# Designing an antibody Fv against a bacterial XRE family regulator

One helical tyrosine stands out on this bacterial XRE family transcriptional regulator: both chains of the starting antibody Fv close around it, with glutamates, glycines and a phenylalanine nearby. All structures and outcomes here are computed, and none has been checked by experiment.

Target: MNEPLTEHLLSELVNSPDPKAFVESRTFDAPTLTEYLNRLLQDRGMKYKEVARAADLDETYAWYIFAGRRNPTRNKLLQIAFGMRLTVQETQRLLQAGGISRLYPKNRRDAIIIYSLQKGATLLQAEGELYGFGEQTIIEN

Starting Fv: VH: EVQLVESGGGLVQPGRSLKLSCLASGSSISDFQLKWIRQAPGKGLEWVASIFASGDKIYYADTVKGRFTISRDNARNTLYLQMTSLRSEDTALYYCAAHRFGRKGRLRGFWGPGTVVTVSS VL: EIVLTQSPTTMAASPGEKVTLNCLASSSIYMITWYQQKSGASPKLWIYGSSRLASGVPNRFSGSGSGTSYSLAISSMEAEDVATYYCLHHSRSGLDTFGAGTKLELK

Computed backbone of the complex, before any changes:
């Protein structure tokens, strides 16, 4: 999906005489979080159970996320990103599919996360880097 | 699960050098952030230096920068502190400390008993 | 550079009393770590991430705070809690800073 198409849709919506009819009449082709997560599983030949273990997520909670029954926080999506060893680009698409802000390289915490993903660090290695620099860690209680 | 034991402390004259070692046992130190922390007699804790698990992120307190060098040898499970140009203000008990994260975001931290460095004429 | 100011410098409490130890940062920070050091012993990790208890720390301990103001609390003082408590900050530049410590004594 490229930026000019998004700008055209925004303009159409803002100038629509009936925004509700506009939304109801159009097909939105961006993948849902569940669709993108399952595509990533398929591409990697992984099961959600393997991702849960590597992401340090409760297995039942991970099932709810992959089944579309829970809206995970940004940190939970980042745990999944490390657990699946996603690239920076794949992680950014995952956050977008979850309706959550992308990693921003001018934010110190986000810069450490981006660097960790790029170097192929594990979740626990990224936790150590964040903690050592006094940033909020990814795994929440 | 990890035990840390410091060695190499002693009595030295100002301007001389000393190398401290911290041997770990029970687990590999390769995933640990490692630190030297010192405590002068009757005083509080003072951070001296850190080396991150990657080995390329190294930081020093301003009071020791340029004089002390922290290093790690993961194959020997050992942390080092090379001290040069020692001053009386460096007199302290030197602790080796280590930490890493485990499952569920739990932080594990370990300290050795310390080794005494006395810098006196 | 962040300066951590611990107060009070010394505190005495009777068994069963509630204890609160304070750590004030010179500017806003995200988290604090607490260490316990008993006389003649090495420090131990006590509280991290401002509020998470390290392994083996009794549930009577709690940590709280945000911004510049952080505290360690003991809901009911016990004799084994006699120690000096240090707060620690990890800076974004990789430097660590300890507070001067609060000595907790039994009244």
């Amino acid at each position: 999906m490229n930026e000019p198409l998004t700008e055209h849709l925004l303009s159409e919506l803002v100038n629509s005489p009936d925004p509700k009819a506009f939304v109801e009449s159009r097909t939105f082709d961006a993948p849902t979080l569940t669709e993108y997560l399952n595509r990533l599983l398929q591409d990697r030949g992984m099961k959600y159970k393997e991702v849960a273990r590597a992401a340090d997520l409760d297995e039942t909670y991970a099932w709810y996320i992959f089944a579309g029954r829970r809206n995970p926080t940004r940190n939970k999506l980042l745990q999944i990103a490390f657990g699946m060893r996603l690239t920076v680009q794949e992680t950014q698409r995952l956050l977008q599919a979850g309706g959550i802000s992308r990693l921003y390289p001018k934010n110190r915490r986000d810069a450490i996360i981006i660097y960790s993903l790029q170097k192929g660090a594990t979740l626990l290695q990224a936790e150590g880097e964040l903690y050592g620099f006094g940033e909020q860690t990814i795994i929440e209680n | 699960e990890v035990q840390l034991v410091e060695s190499g402390g002693g009595l030295v004259q100002p301007g001389r050098s000393l190398k401290l070692s911290c041997l770990a046992s029970g687990s590999s130190i390769s995933d640990f952030q490692l630190k030297w922390i010192r405590q002068a007699p009757g005083k509080g804790l003072e951070w001296v230096a850190s080396i991150f698990a990657s080995g390329d992120k190294i930081y020093y307190a301003d009071t020791v920068k340029g004089r002390f060098t922290i290093s790690r040898d993961n194959a020997r499970n050992t942390l080092y502190l090379q001290m040069t140009s020692l001053r009386s203000e460096d007199t302290a008990l030197y602790y080796c400390a280590a930490h890493r994260f485990g499952r569920k975001g739990r932080l594990r931290g370990f300290w050795g008993p310390g080794t005494v460095v006395t810098v006196s004429s | 550079e962040i300066v951590l100011t611990q107060s009070p410098t010394t505190m005495a409490a009777s068994p069963g009393e509630k204890v609160t130890l304070n750590c004030l940062a010179s500017s806003s920070i995200y988290m604090i770590t607490w260490y316990q050091q008993k006389s003649g012993a090495s420090p131990k990790l006590w509280i991290y991430g401002s509020s998470r208890l390290a392994s083996g720390v009794p549930n009577r301990f709690s940590g709280s705070g945000s911004g510049t103001s952080y505290s360690l609390a003991i809901s009911s003082m016990e004799a084994e809690d006699v120690a000096t408590y240090y707060c620690l900050h990890h800076s974004r530049s990789g430097l660590d800073t300890f507070g001067a410590g609060t000595k907790l004594e039994l009244k």

Numbering runs sequentially along each chain. H: and L: mark the binder's heavy and light chains, and unprefixed residues, such as that tyrosine, Tyr131, are the target's. Each design is compared with its parent, the best design so far.

## 1. L:Y48I + L:H90L

This design is predicted to bind more weakly than the parent. In CDR-L3, L:His90 packs against Tyr131 and hydrogen-bonds to it, whereas leucine can only pack. Framework position L:48 grazes Tyr131 with either side chain. The missing bond may matter, but neither mutation is tested alone.

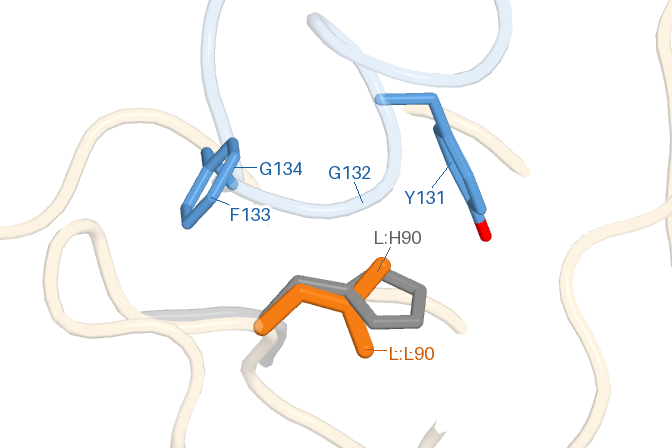
L:H90L beside Tyr131, Gly132 and Phe133, with the old side chain gray, the new one orange and target residues blue. Dashes in these pictures mark polar contacts in a single prediction; the text follows the consensus of the predictions, so the two can differ.

## 2. H:F52M + H:Y59Q

Following these CDR-H2 mutations, predicted binding weakens. Methionine keeps the phenylalanine's contacts with Glu129, Gly132 and Phe133, but glutamine loses the tyrosine's packing on Phe133. The H:Lys57 salt bridge to Glu129 also goes. Flexible side chains probably cover this patch less well than two rings.

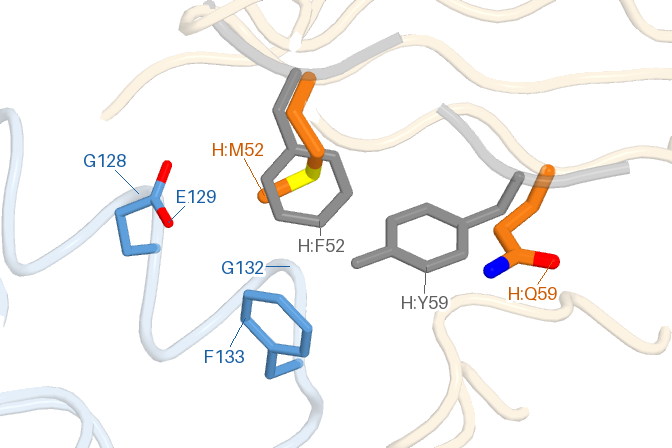
H:F52M + H:Y59Q with Glu129, Gly132 and Phe133.

## 3. H:S54A + H:G55S

This pair brings a predicted gain in binding and becomes the parent. H:Ala54 packs on Glu129 and bonds to it through its backbone, where serine made little contact. H:Ser55 adds a hydrogen bond to Glu129 and packing on Tyr115, where glycine had no steady contact.

Ringing the carboxylate with neutral donors seems to outweigh the losses: H:Lys57 gives up its salt bridge and its packing on Phe133, and L:His90 its bond to Tyr131.

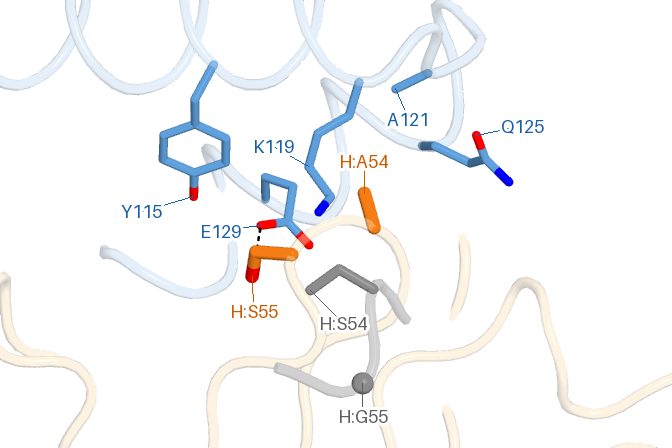
H:S54A + H:G55S near Tyr115 and Glu129, with the old binder laid onto the new pose.

## 4. H:A53S + L:Y30N + L:M31F

All told, this variant is predicted to bind more strongly, and all three mutations carry forward. H:Ser53 turns a marginal contact with Glu129 into a backbone hydrogen bond. In CDR-L1, L:Asn30 trades the tyrosine's packing on Glu135 and Gln136 for a bond to the Gly134 backbone. L:Phe31 keeps the methionine's contacts with Tyr131 and Gly134 and adds Glu135.

Elsewhere, H:Gln33 gains packing and a hydrogen bond at Gly128, while H:Asp31 loses its bond to Gln125. The credit cannot be divided among the mutations.

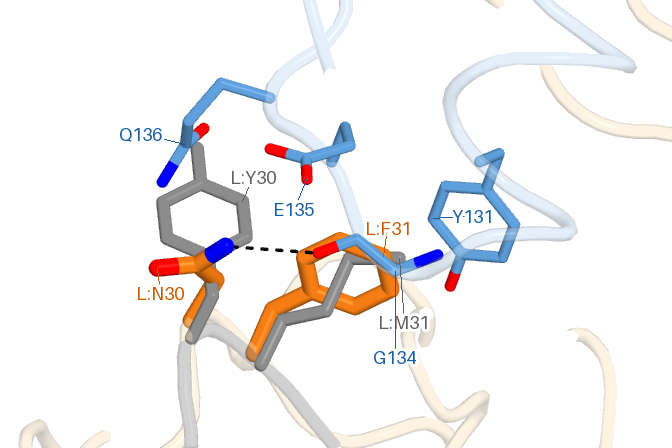
L:Y30N + L:M31F with Tyr131, Gly134, Glu135 and Gln136.

## 5. H:S53G + L:R52T

This design is predicted to bind about as well as the parent, which stays. Glycine preserves the backbone bond to Glu129, so the serine hydroxyl looks dispensable. In CDR-L2, threonine loses the arginine's packing on Asn141 at no evident cost.

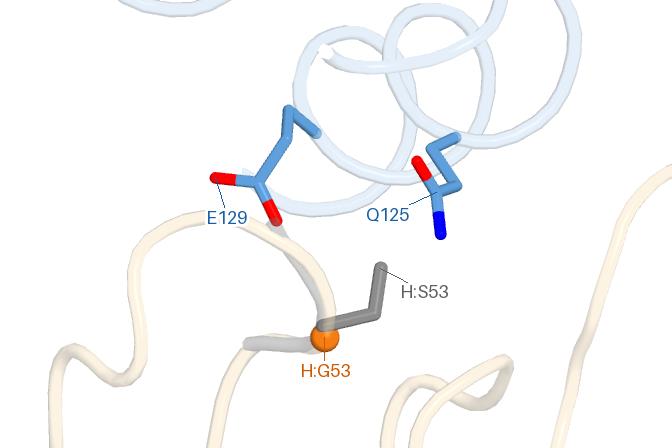
H:S53G beside Gln125 and Glu129.

## 6. H:Q33N + H:G102W + L:G49F

With these mutations, predicted binding falls. The shorter H:Asn33 in CDR-H1 still bonds to the Gly128 backbone but loses its packing there and its bond to Glu129. H:Trp102, like the glycine, only brushes Leu124. L:Phe49 replaces a backbone bond to Tyr131 with packing on Tyr131 and Thr137. H:His99 and L:His90 gain contacts with Tyr131, apparently too little to compensate.

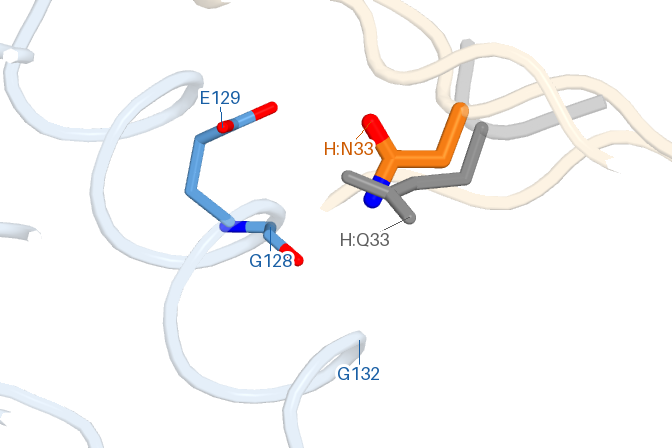
H:Q33N with Gly128, Glu129 and Gly132.

## 7. H:K57R + H:Y59F + L:Y48W

These conservative swaps make little predicted difference and are not kept. H:Phe59 still packs on Phe133, suggesting that the ring matters more than the hydroxyl. L:Trp48 preserves packing on Tyr131, and H:57 remains peripheral. CDR-H3 gains contacts with Leu124 and Asp56, while H:Gln33 loses its bond to Gly128.

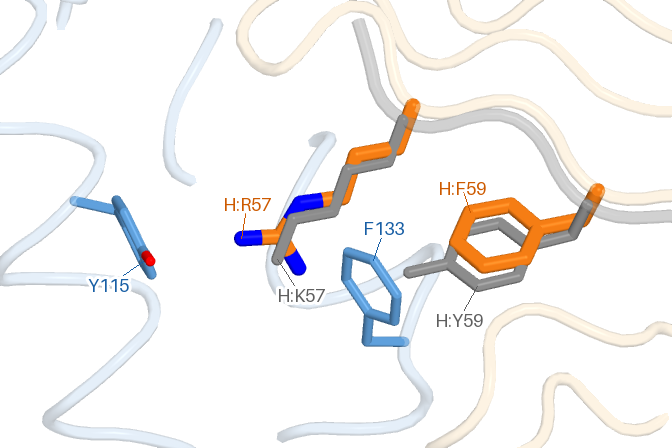
H:K57R + H:Y59F near Tyr115 and Phe133.

## 8. H:S53R + H:L107Y + L:S91F

Overall, this variant is predicted to bind far more weakly. The model cannot place it reliably, so its contacts are unknown. In the parent, H:Ser53 bonds to Glu129, H:Leu107 packs on Tyr131, and L:Ser91 skirts Gly132 to Gly134. All three replacements are larger, making crowding plausible without identifying a culprit.

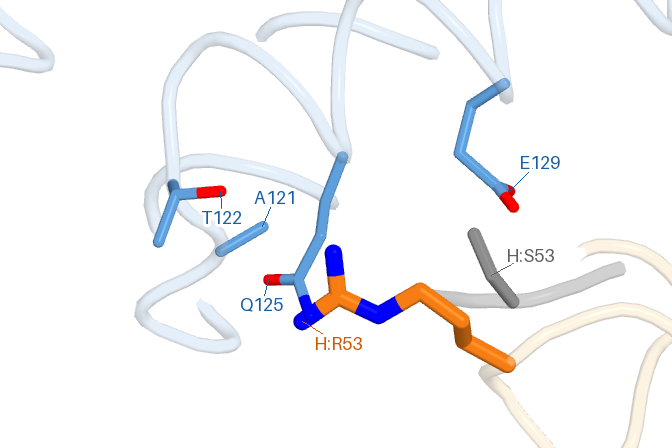
H:S53R near Gln125 and Glu129, with the variant laid onto the earlier design's pose.

## 9. H:G102T + L:R92S

This design is predicted to bind more strongly and becomes the parent. L:Ser92 keeps packing on Arg108 but gives up the arginine's backbone bond to it and salt bridge to Glu135. H:Thr102 only grazes Leu124, and H:Gln33 loses packing on Gly128.

The contacts do not explain the gain. Removing a positive charge beside Arg108 may help, as may threonine's restraint on the CDR-H3 backbone.

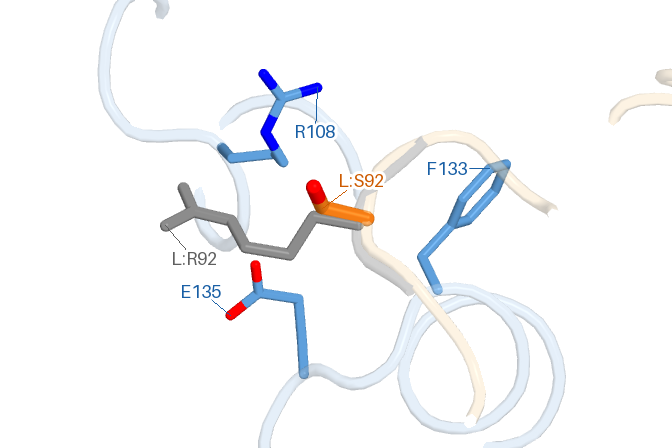
L:R92S with Arg108, Phe133 and Glu135.

## 10. H:G105N + L:D96P

After these mutations, modelled binding is weaker. In CDR-H3, H:Asn105 bonds to Thr137 and the Ile139 backbone and packs on Ile139, where glycine made only glancing contacts. L:Pro96 loses the aspartate's faint contact with Gly132. Losing glycine's flexibility or imposing proline's rigidity may cost more than the new bonds return.

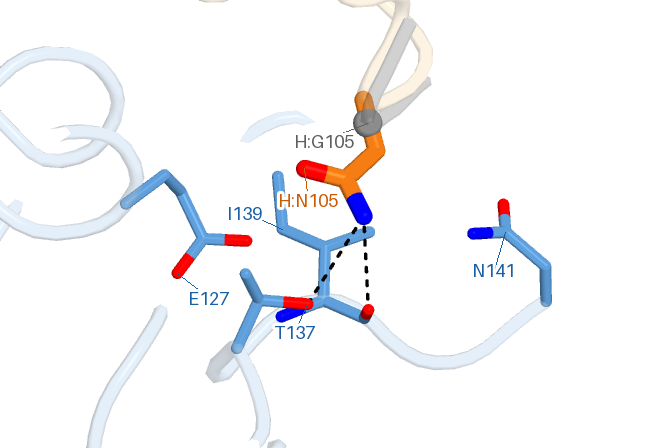
H:G105N among Glu127, Thr137, Ile139 and Asn141.

## 11. H:S53Y + L:I32V

The predicted result is essentially unchanged binding, and the parent stays. H:Tyr53 packs on Gln125 and Glu129 in place of serine's backbone bond. H:Ala54 loses its Glu129 contacts and H:Ser55 its packing on Tyr115, while H:Asp31 bonds to Gln125, and H:Asp56 and H:Lys57 engage Tyr115. L:32 stays marginal to Tyr131. CDR-H2 can apparently accommodate bulk at H:53 by exchanging contacts.

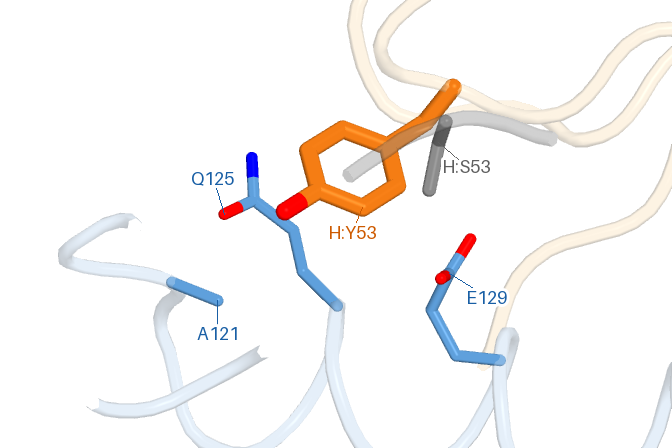
H:S53Y with Ala121, Gln125 and Glu129.

## 12. H:G105M + L:I32L

Taken together, these mutations weaken predicted binding. H:Met105 adds packing on Glu127, Thr137 and Ile139, but H:Arg103 loses its salt bridge to Asp56, and H:Lys104 its backbone bonds to Asp56 and Asn141. L:Leu32 remains marginal to Tyr131. Both replacements of H:Gly105 add contacts in designs that fare worse, suggesting that this loop favors glycine.

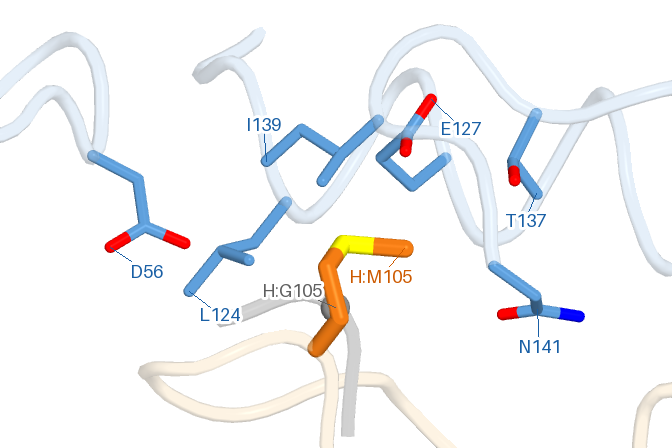
H:G105M with Asp56, Glu127, Thr137, Ile139 and Asn141.

## 13. H:T102N + L:R52Y

This design is expected to bind less well than the parent. The mutated positions keep their contacts: H:102 brushes Leu124 and L:52 packs on Asn141. L:Tyr48 gains packing on Tyr131, but H:Arg103 loses its bond to the Arg53 backbone and its Asp56 salt bridge, and H:Lys104 its bond to Asp56. As in design 12, a loosened CDR-H3 tip is a likely cause.

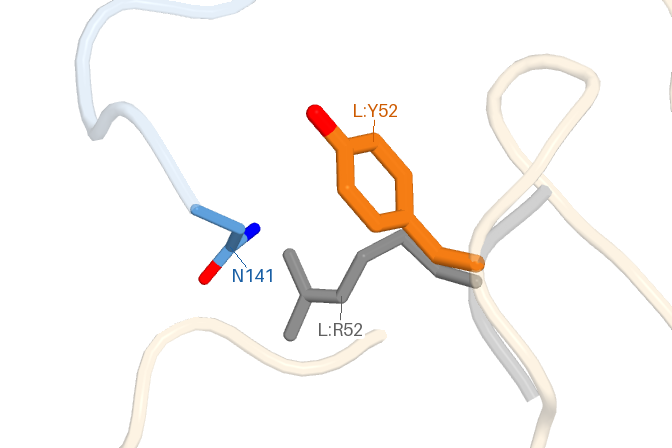
L:R52Y beside Asn141.

## 14. L:Y48I + L:S91I

Following this pair, computed binding declines. Both positions have only slight contacts before and after, L:48 with Tyr131 and L:91 around Gly132 and Phe133. H:Gln33 regains contacts with Gly128 and Glu129, while H:Lys104 loses its bond to Asn141. These shifts explain little, although L:Y48I also accompanies the decline in design 1.

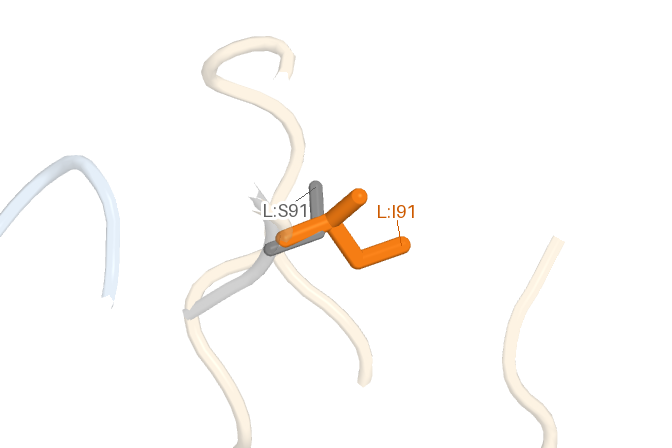
L:S91I, with no target residue close enough to be drawn.

## 15. L:T33R + L:G49Y

These mutations bring a large predicted loss of binding. In the parent, L:Thr33 and the L:Gly49 backbone both hydrogen-bond to Tyr131. L:Arg33 instead packs on it and bonds to its backbone. L:Tyr49 packs on Tyr131, Gln136 and Thr137 and bonds to Glu135 and Thr137. Contacts multiply, but two large side chains probably distort the close fit around Tyr131, consistent with L:G49F in design 6.

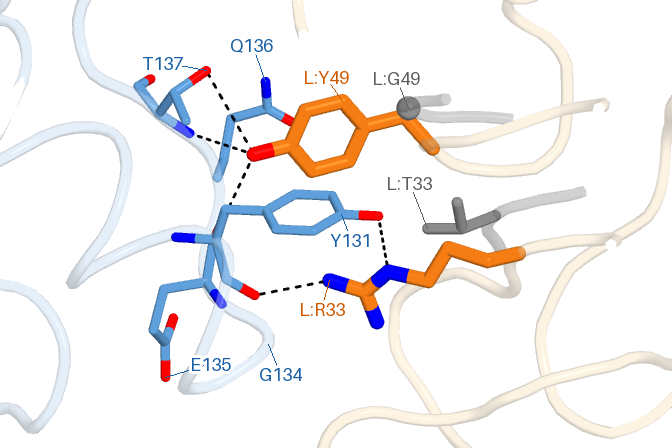
L:T33R + L:G49Y with Tyr131, Glu135, Gln136 and Thr137.

## What this target wants

Design 9 is the best overall, with a confidently modelled interface and far stronger predicted binding than the start. It carries H:A53S + H:S54A + H:G55S + H:G102T + L:Y30N + L:M31F + L:R92S.

Final Fv: VH: EVQLVESGGGLVQPGRSLKLSCLASGSSISDFQLKWIRQAPGKGLEWVASIFSASDKIYYADTVKGRFTISRDNARNTLYLQMTSLRSEDTALYYCAAHRFTRKGRLRGFWGPGTVVTVSS VL: EIVLTQSPTTMAASPGEKVTLNCLASSSINFITWYQQKSGASPKLWIYGSSRLASGVPNRFSGSGSGTSYSLAISSMEAEDVATYYCLHHSSSGLDTFGAGTKLELK

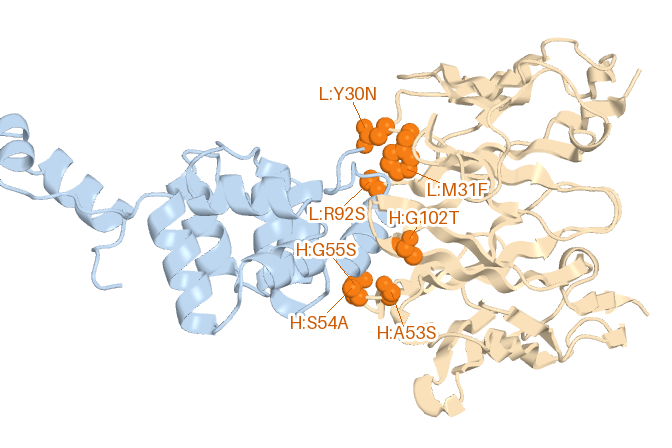
The final complex, with the target pale blue, the binder pale orange and side chains that differ from the start as orange spheres.

The predictions favor enclosing Tyr131 with packing from H:Phe101, H:Leu107, L:Phe31 and L:His90, and hydrogen bonds from the small L:Thr33 and L:Gly49. Glu129 suits backbone and hydroxyl donors at H:53 to H:55, and Phe133 suits aromatic rings at H:52 and H:59. H:Gln33 and L:Asn30 supply amides for the exposed backbone at Gly128 and Gly134.

At the edges, the favored design holds Asp56 with H:Arg103 and the H:Lys104 backbone, keeps threonine at H:102 and glycine at H:105, and places a small neutral residue at L:92 beside Arg108. H:53, H:57 and L:52 tolerate some substitutions.

Since every design combines mutations, the cautions are inferences: avoid bulk at L:33, L:49 and L:91, isoleucine at L:48, and new contacts made at the expense of the CDR-H3 hold on Asp56.